# Fitting a nanobody to a halobacterial endonuclease

A tryptophan on a β-strand marks this site on a PD(D/E)XK endonuclease domain-containing protein from Halobacteria, with tyrosines, a proline and acidic side chains nearby. The binder is a nanobody. All structures and binding outcomes here come from computation, not experiment.

Target sequence: MKVGLSVSVPFGDSDRYDLLVDDYETLYRVQCKTGSWVNGSIRFNLYSSTVEESGRVDTDYTPDEIDAYAVYSPKTEHVYWVPIGDTGNGEMRLRVEDPHPKAPKSRINWAEEYRLTEQII

Starting nanobody: EVQLVESGGGVVQPGGSLRLSCVASRIDKPSAFMAWYRQTPGNQRDWLATIFKRRISHYADSVKGRFTVSRDNAKNTVYLQMNSLRPEDTALYYCRDILHDYWGQGTLVTVSS

Backbone model:
């Protein structure tokens, strides 16, 4: 039994996940995202967007469709695995830099909680 | 249902040490991506430490330098070594399998003189 992860790309494009990730016990349906940098955090959307005759349509991902997001940040050059059950609505932010000292005290989703990759430097 | 089982909690004096263990109840081993959390009454769970594979580990600032997460593949167990314990470390400690999204029931750690 291997300890690492294997990645497969699905044949066709009708499913709303980008990858199947296999730990040789469970297959995970994974949506890949590129996170943007906003005020010391990595931000990514929790939906897909399509353009239809009626205009732009945003469609949230659901637990029936995916198990997790794999988020790449060009700023940190790391990949983060975020279970869909940890996500809220619309967008999620993973905190990298310390918050402003006067920011409201609330739960912080630290990027380091979800980091899969080693520090490059 | 698959459950993670934490053990090793107990009562310890300030400055003391404990080692927590986490095993899966119905599968061969915890996944490659495991984490430890703790919770005090009335509060959300706080993330403490994450380990990916054997050696990629990350820590919350509140425990960095005092806590060490590790994995023993021969025993299929994930550990949290807690040193220099303080009264504010008193909490219910959980392990989590992040890939499977499984949680344990928790093990209580009490730090008091």
């Amino acid at each position: 039994m291997k300890v690492g992860l294997s990645v497969s790309v699905p044949f066709g494009d009708s499913d709303r996940y980008d990858l199947l990730v296999d730990d040789y016990e469970t297959l995970y349906r994974v949506q890949c995202k590129t996170g943007s940098w906003v005020n010391g955090s990595i931000r990514f959307n929790l939906y897909s967007s399509t353009v239809e005759e009626s205009g732009r349509v945003d469609t949230d991902y659901t637990p029936d469709e995916i198990d997790a997001y794999a988020v790449y940040s060009p700023k940190t050059e790391h990949v983060y695995w975020v279970p869909i059950g940890d996500t809220g609505n619309g967008e999620m932010r993973l905190r990298v830099e310390d918050p402003h000292p006067k920011a409201p005290k609330s739960r912080i989703n630290w990027a380091e909680e979800y980091r899969l990759t080693e520090q490059i430097i | 249902e698959v459950q993670l089982v934490e053990s090793g909690g107990g009562v310890v004096q300030p400055g003391g040490s404990l080692r927590l263990s986490c095993v899966a109840s119905r599968i061969d081993k915890p996944s490659a991506f495991m984490a430890w959390y703790r919770q005090t009454p009335g509060n959300q769970r706080d993330w403490l430490a994450t380990i990916f594979k054997r050696r990629i580990s990350h820590y919350a600032d509140s425990v960095k330098g005092r806590f060490t997460v590790s994995r023993d593949n021969a025993k299929n167990t994930v550990y949290l070594q807690m040193n220099s314990l303080r009264p504010e470390d008193t909490a219910l400690y959980y392990c989590r399998d992040i890939l499977h999204d499984y949680w344990g029931q928790g093990t209580l750690v009490t730090v008091s003189s």

Numbering is sequential along each chain, not an antibody scheme. Initially, binder F33 and L99 lie against that tryptophan, target W81, while binder R96 forms a salt bridge with target D86. Each trial mutates the running best, beginning with this nanobody.

## CDR3 and its neighbouring loops

Problem 1. Tell me whether H100L and D101G, both in CDR3, leave binding better or worse.

Solution. Worse, by prediction. Binder H100 gives up hydrogen bonds to target T26 and Y28, although glycine removes a negative charge near target D86. No reliable pose emerges to separate these effects.

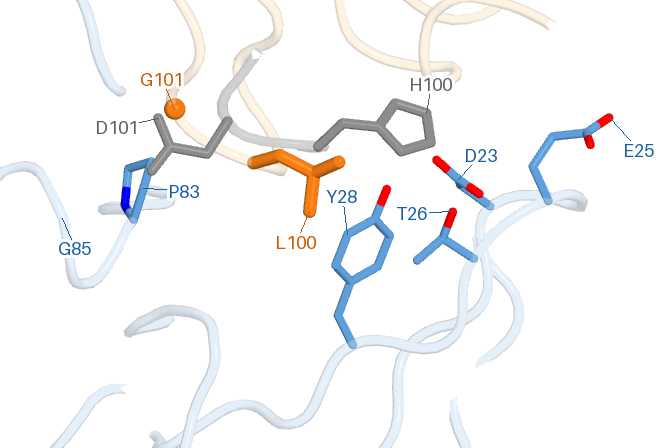
H100L and D101G near target T26, Y28 and P83, with old side chains gray, new ones orange and target residues blue. In every panel, a dashed line is a polar contact in that particular model; the description keeps to bonds found in a majority of the models.

Problem 2. Could F52I in CDR2 and I98R in CDR3 weaken the interaction?

Solution. Yes, it is predicted to weaken. The original side chains rest on target L116 and P83, respectively. Arginine may suit that nonpolar proline poorly, but the variant's placement is uncertain.

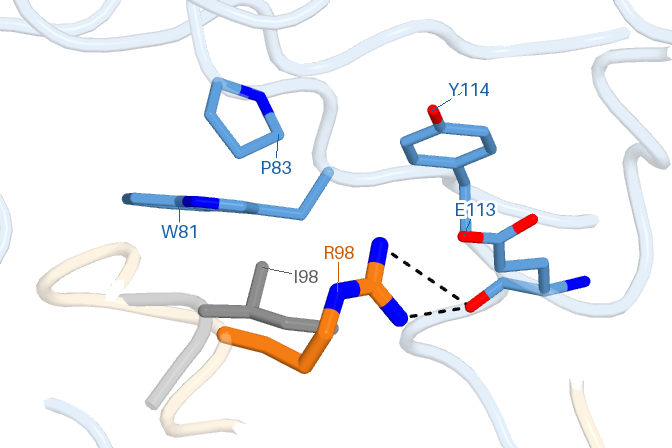
I98R beside target W81, P83 and Y114.

Problem 3. Can you tell me whether H100R alone improves or worsens binding?

Solution. It improves predicted binding and joins the running best. Arginine loses histidine's hydrogen bonds and only grazes target E25, T26 and Y28, while binder L99 gains contact with target D23. Positive charge plausibly suits this acidic loop even without close packing.

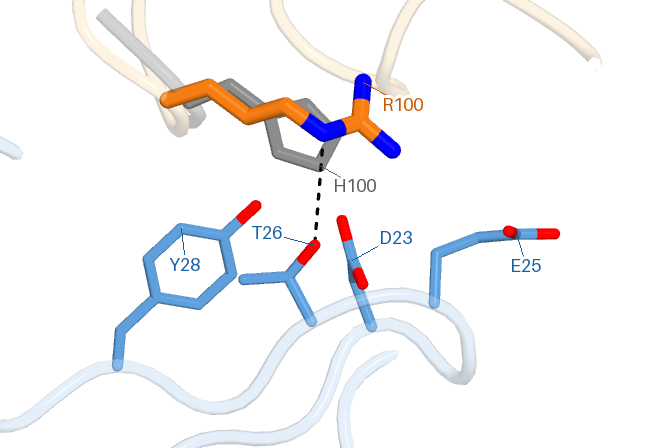
H100R beside target D23, E25, T26 and Y28.

Problem 4. Do K53S in CDR2 and L99Y in CDR3 leave binding better or worse than the running best?

Solution. Worse, as modelled. Serine loses lysine's faint touch on target V3 and G4. Tyrosine keeps target Y28 and W81 and trades D23 for L5 and L116, so its wider reach does not explain the decline.

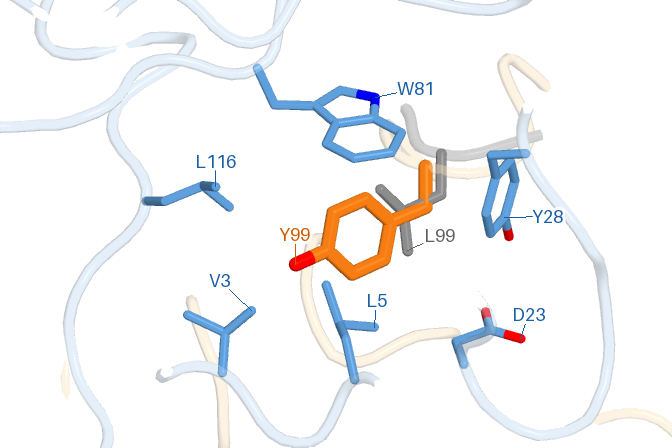
L99Y among target L5, Y28, W81 and L116.

## CDR1, CDR2 and the tryptophan patch

Problem 5. Could K29L and F33I in CDR1, with H58R in CDR2, weaken the interaction?

Solution. Unlikely; predicted binding stays similar, and the running best stands. Binder position 29 loses its salt bridge to target E25, and position 33 leaves target W81, Y114 and L116 for I120. A new salt bridge from binder R58 to target E112 may compensate, despite positive target R115 nearby.

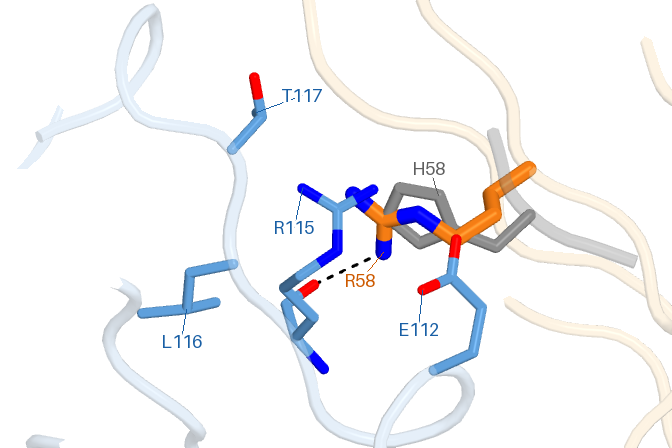
H58R beside target E112 and R115.

Problem 6. Can you tell me whether K29V, with F52Y and I56T in CDR2, improves or worsens binding?

Solution. It worsens predicted binding greatly. Valine cannot keep the salt bridge to target E25, and the side chains facing target L116 and E118 become more polar. Without a dependable pose, the cause stays open.

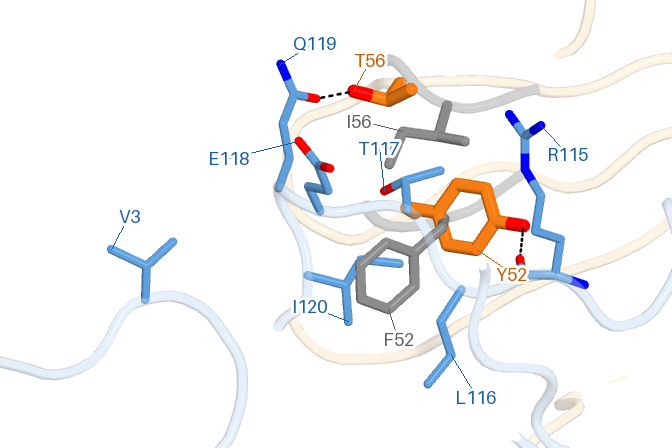
F52Y and I56T near target L116 and E118.

Problem 7. Tell me whether F52Y with L99I leaves binding better or worse.

Solution. Worse, the model suggests. Tyrosine leaves target L116 for T117 and I120, and hydrogen-bonds to the target R115 backbone. Isoleucine keeps target Y28 and W81 but loses D23. Binder F33 also loses target W81, so the hydrophobic patch may fit less well.

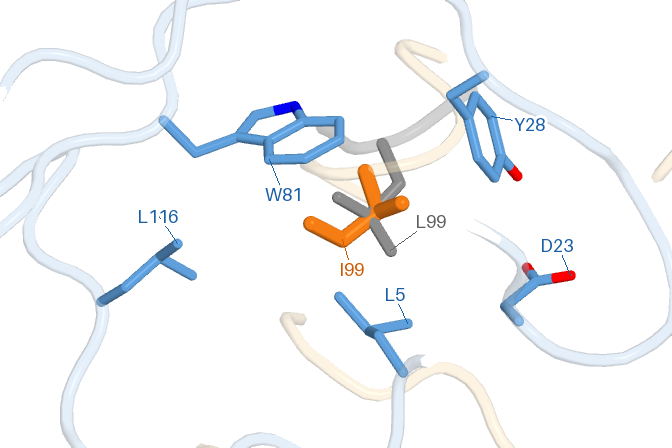
L99I beside target D23, Y28 and W81.

Problem 8. Could F33D with L99R weaken the interaction?

Solution. Yes, weaker binding is expected. Aspartate holds no steady contact where phenylalanine covers target W81, Y114 and L116. Arginine keeps only target Y28, and the nanobody shifts. Charged groups probably make poor covers for this nonpolar surface.

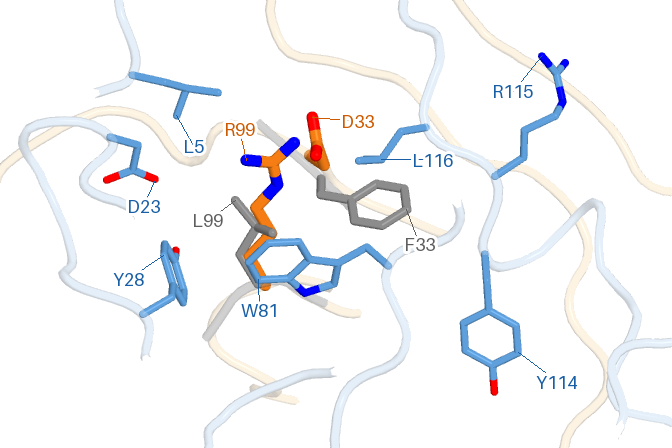
F33D and L99R near target Y28, W81 and L116.

## Around target P83 and D86

Problem 9. Can you tell me whether R96F, I98V and R100Q, all in CDR3, improve or worsen binding?

Solution. They worsen predicted binding sharply, leaving no trustworthy pose. Phenylalanine cannot form the salt bridge to target D86, valine offers target P83 less surface, and glutamine removes the charge near target E25. Losing both arginines plausibly hurts on so acidic a site.

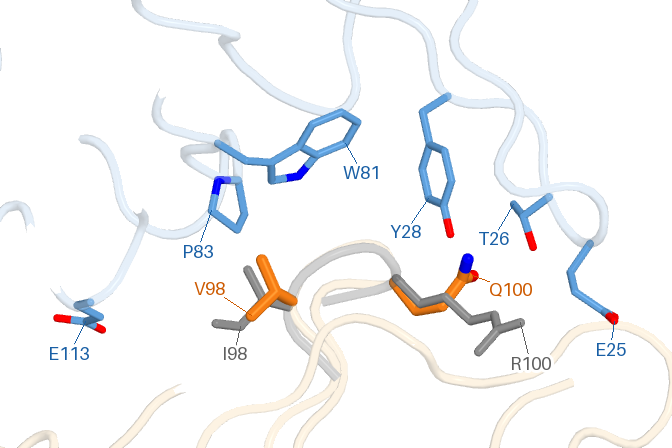
I98V and R100Q, laid onto the earlier pose, near target E25, Y28 and P83.

Problem 10. Tell me whether R96S with D101F leaves binding better or worse.

Solution. Far worse, by prediction, with no clear placement. Binder D101 rests on target P83 near negative D86, so removing its charge might seem helpful. Serine, however, sacrifices the salt bridge to target D86, and phenylalanine may be too bulky.

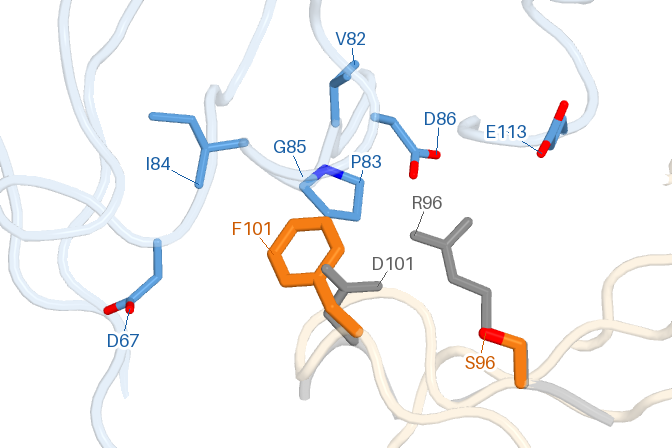
R96S and D101F, laid onto the earlier pose, near target P83 and D86.

Problem 11. Could T50Y and H58Y in CDR2, with D101M, weaken the interaction?

Solution. Yes, the predicted loss is large. Binder T50 hydrogen-bonds to the target E113 backbone, and binder H58 to target E112 and R115. Tyrosines may crowd these spots, but no credible pose distinguishes that from methionine's effect beside target P83.

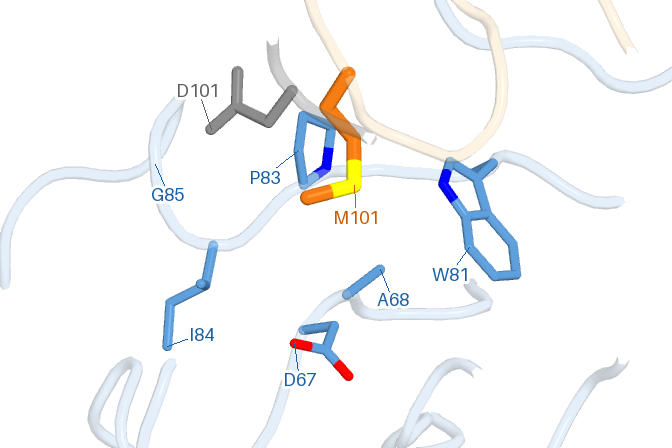
D101M near target W81, P83 and G85.

## The rim at target E25 and E118

Problem 12. Can you tell me whether K29N, F52L and L99I improve or worsen binding?

Solution. They worsen it in the model. Asparagine loses the salt bridge to target E25, leucine only brushes target L116, and isoleucine lets go of target D23. A new salt bridge from binder R100 to target D23 apparently cannot compensate.

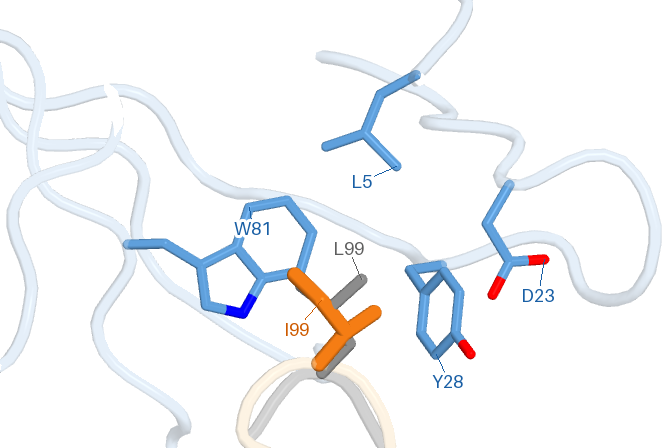
L99I near target D23, Y28 and W81.

Problem 13. Does P30R in CDR1 leave binding better or worse?

Solution. Worse, as computed. Proline has no stable target contact, and arginine merely skims target E25. Contacts rearrange elsewhere: binder R100 pairs with target D23, but binder F33 loses target W81. Proline may help by shaping its loop.

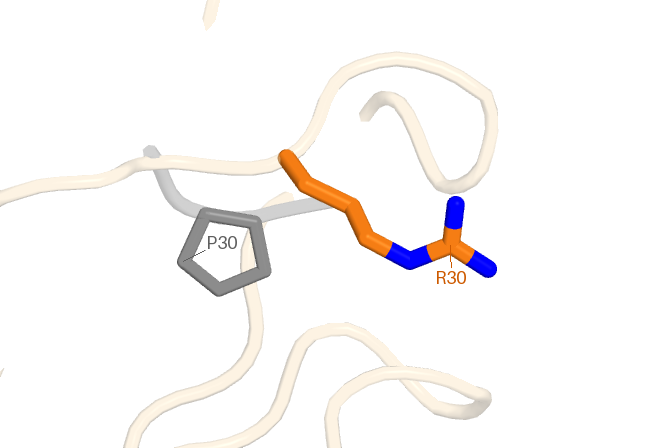
P30R, with the old binder laid onto the new pose and no target residue close enough to draw.

Problem 14. Could I56T alone weaken the interaction?

Solution. Unlikely; predicted binding stays similar, so the running best keeps isoleucine. Threonine retains contact with target E118 and adds a hydrogen bond to it, perhaps only repaying the cost of displacing water.

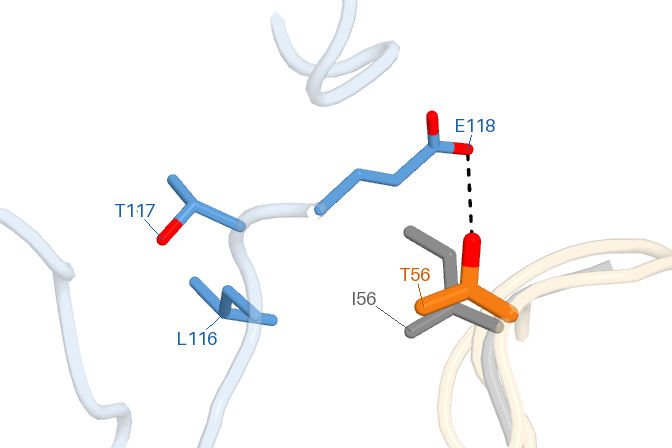
I56T beside target E118.

## Packing around target W81, Y114 and L116

Problem 15. Can you tell me whether F33I with F52L improves or worsens binding?

Solution. It worsens predicted binding. Isoleucine keeps target L116 but loses W81 and Y114, while leucine moves from target L116 to E118. The smaller side chain at binder position 33 probably cannot span the aromatic patch.

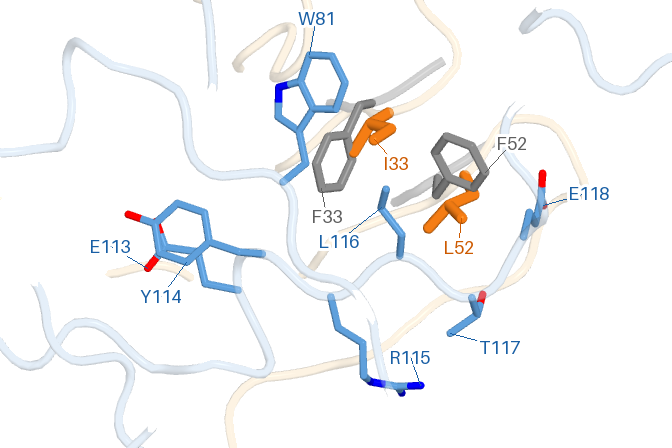
F33I and F52L near target W81, Y114, L116 and E118.

Problem 16. Tell me whether F52L with I98F leaves binding better or worse.

Solution. Better, by prediction, and both enter the running best. Leucine stays on target L116, while phenylalanine keeps target P83 and also reaches E113 and Y114. This broader packing may outweigh hydrogen bonds lost by binder T50 and H58, though neither mutation is tested alone.

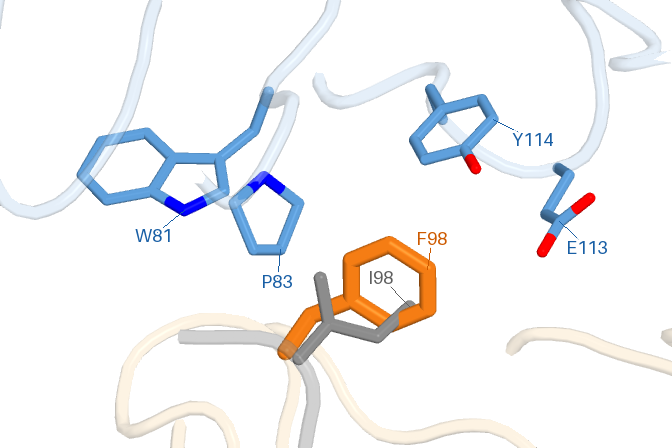
I98F among target P83, E113 and Y114.

Problem 17. Could R96E, L99I and R100Y weaken the interaction?

Solution. Yes, predicted binding falls steeply, and no convincing pose remains. In the running best, binder R96 and R100 form salt bridges to target D86 and E25. Neither replacement can do so, glutamate may repel target D86, and isoleucine reshapes the side chain facing target W81.

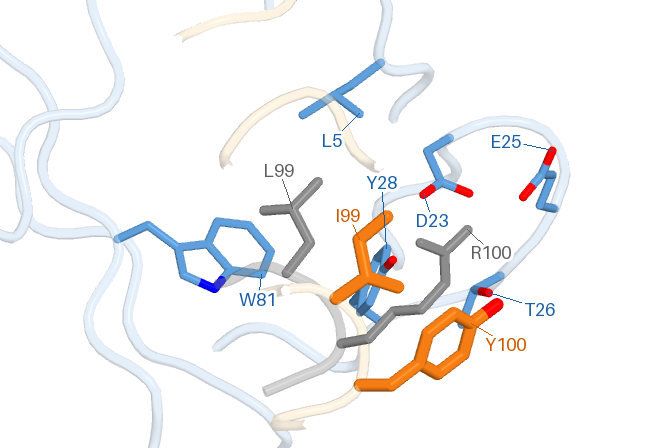
L99I and R100Y, laid onto the earlier pose, near target E25, Y28 and W81.

Problem 18. Can you tell me whether D28T in CDR1, with I56T and F98M, improves or worsens binding?

Solution. It improves predicted binding, and all three are kept. Binder T28 removes a like charge near target E25, and binder T56 hydrogen-bonds to target E118. Binder M98 gives up target P83 and E113 but keeps Y114, and its backbone hydrogen-bonds to target W81. Since I56T alone looks neutral earlier, the other mutations are likelier contributors, but neither is isolated.

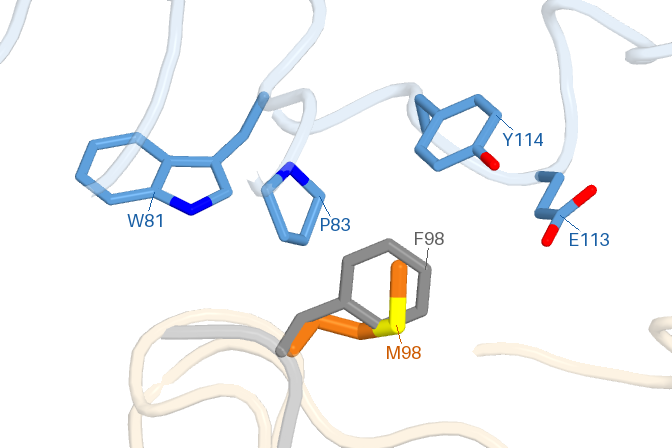
F98M beside target W81, P83 and Y114.

## The whole interface

The overall best carries D28T, F52L, I56T, I98M and H100R. Its interface is modelled with confidence, and it is predicted to bind far better than the start.

Final nanobody: EVQLVESGGGVVQPGGSLRLSCVASRITKPSAFMAWYRQTPGNQRDWLATILKRRTSHYADSVKGRFTVSRDNAKNTVYLQMNSLRPEDTALYYCRDMLRDYWGQGTLVTVSS

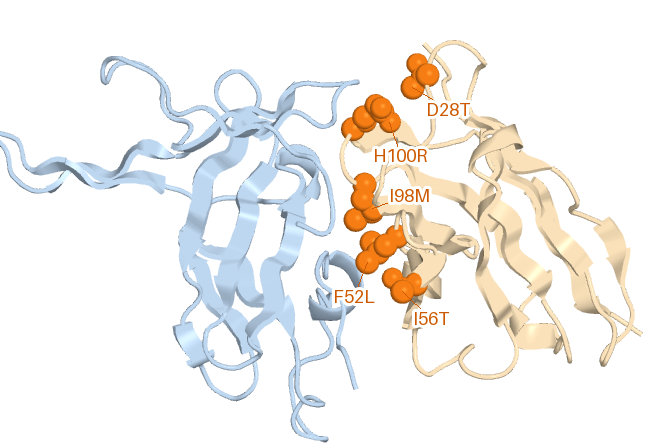
The final complex, with the target pale blue, the binder pale orange and side chains that differ from the start as orange spheres.

The predictions favor a hydrophobic centre flanked by positive charge. Aromatic binder F33 covers target W81, Y114 and L116, while binder L99 meets target Y28 and W81. Binder position 98 suits a nonpolar side chain that reaches target Y114, such as methionine or phenylalanine. Binder R96 and R100 pair with target D86 and E25. Polar binder residues complete the rim: Y37, Q44, T56 and H58 hydrogen-bond to target E113, R107, E118 and E112, respectively.

The predictions argue against removing either CDR3 arginine, putting charge at binder positions 33, 98 or 99, and replacing binder L99 or P30. Most of these warnings come from combined mutations, so they are less certain for any single position.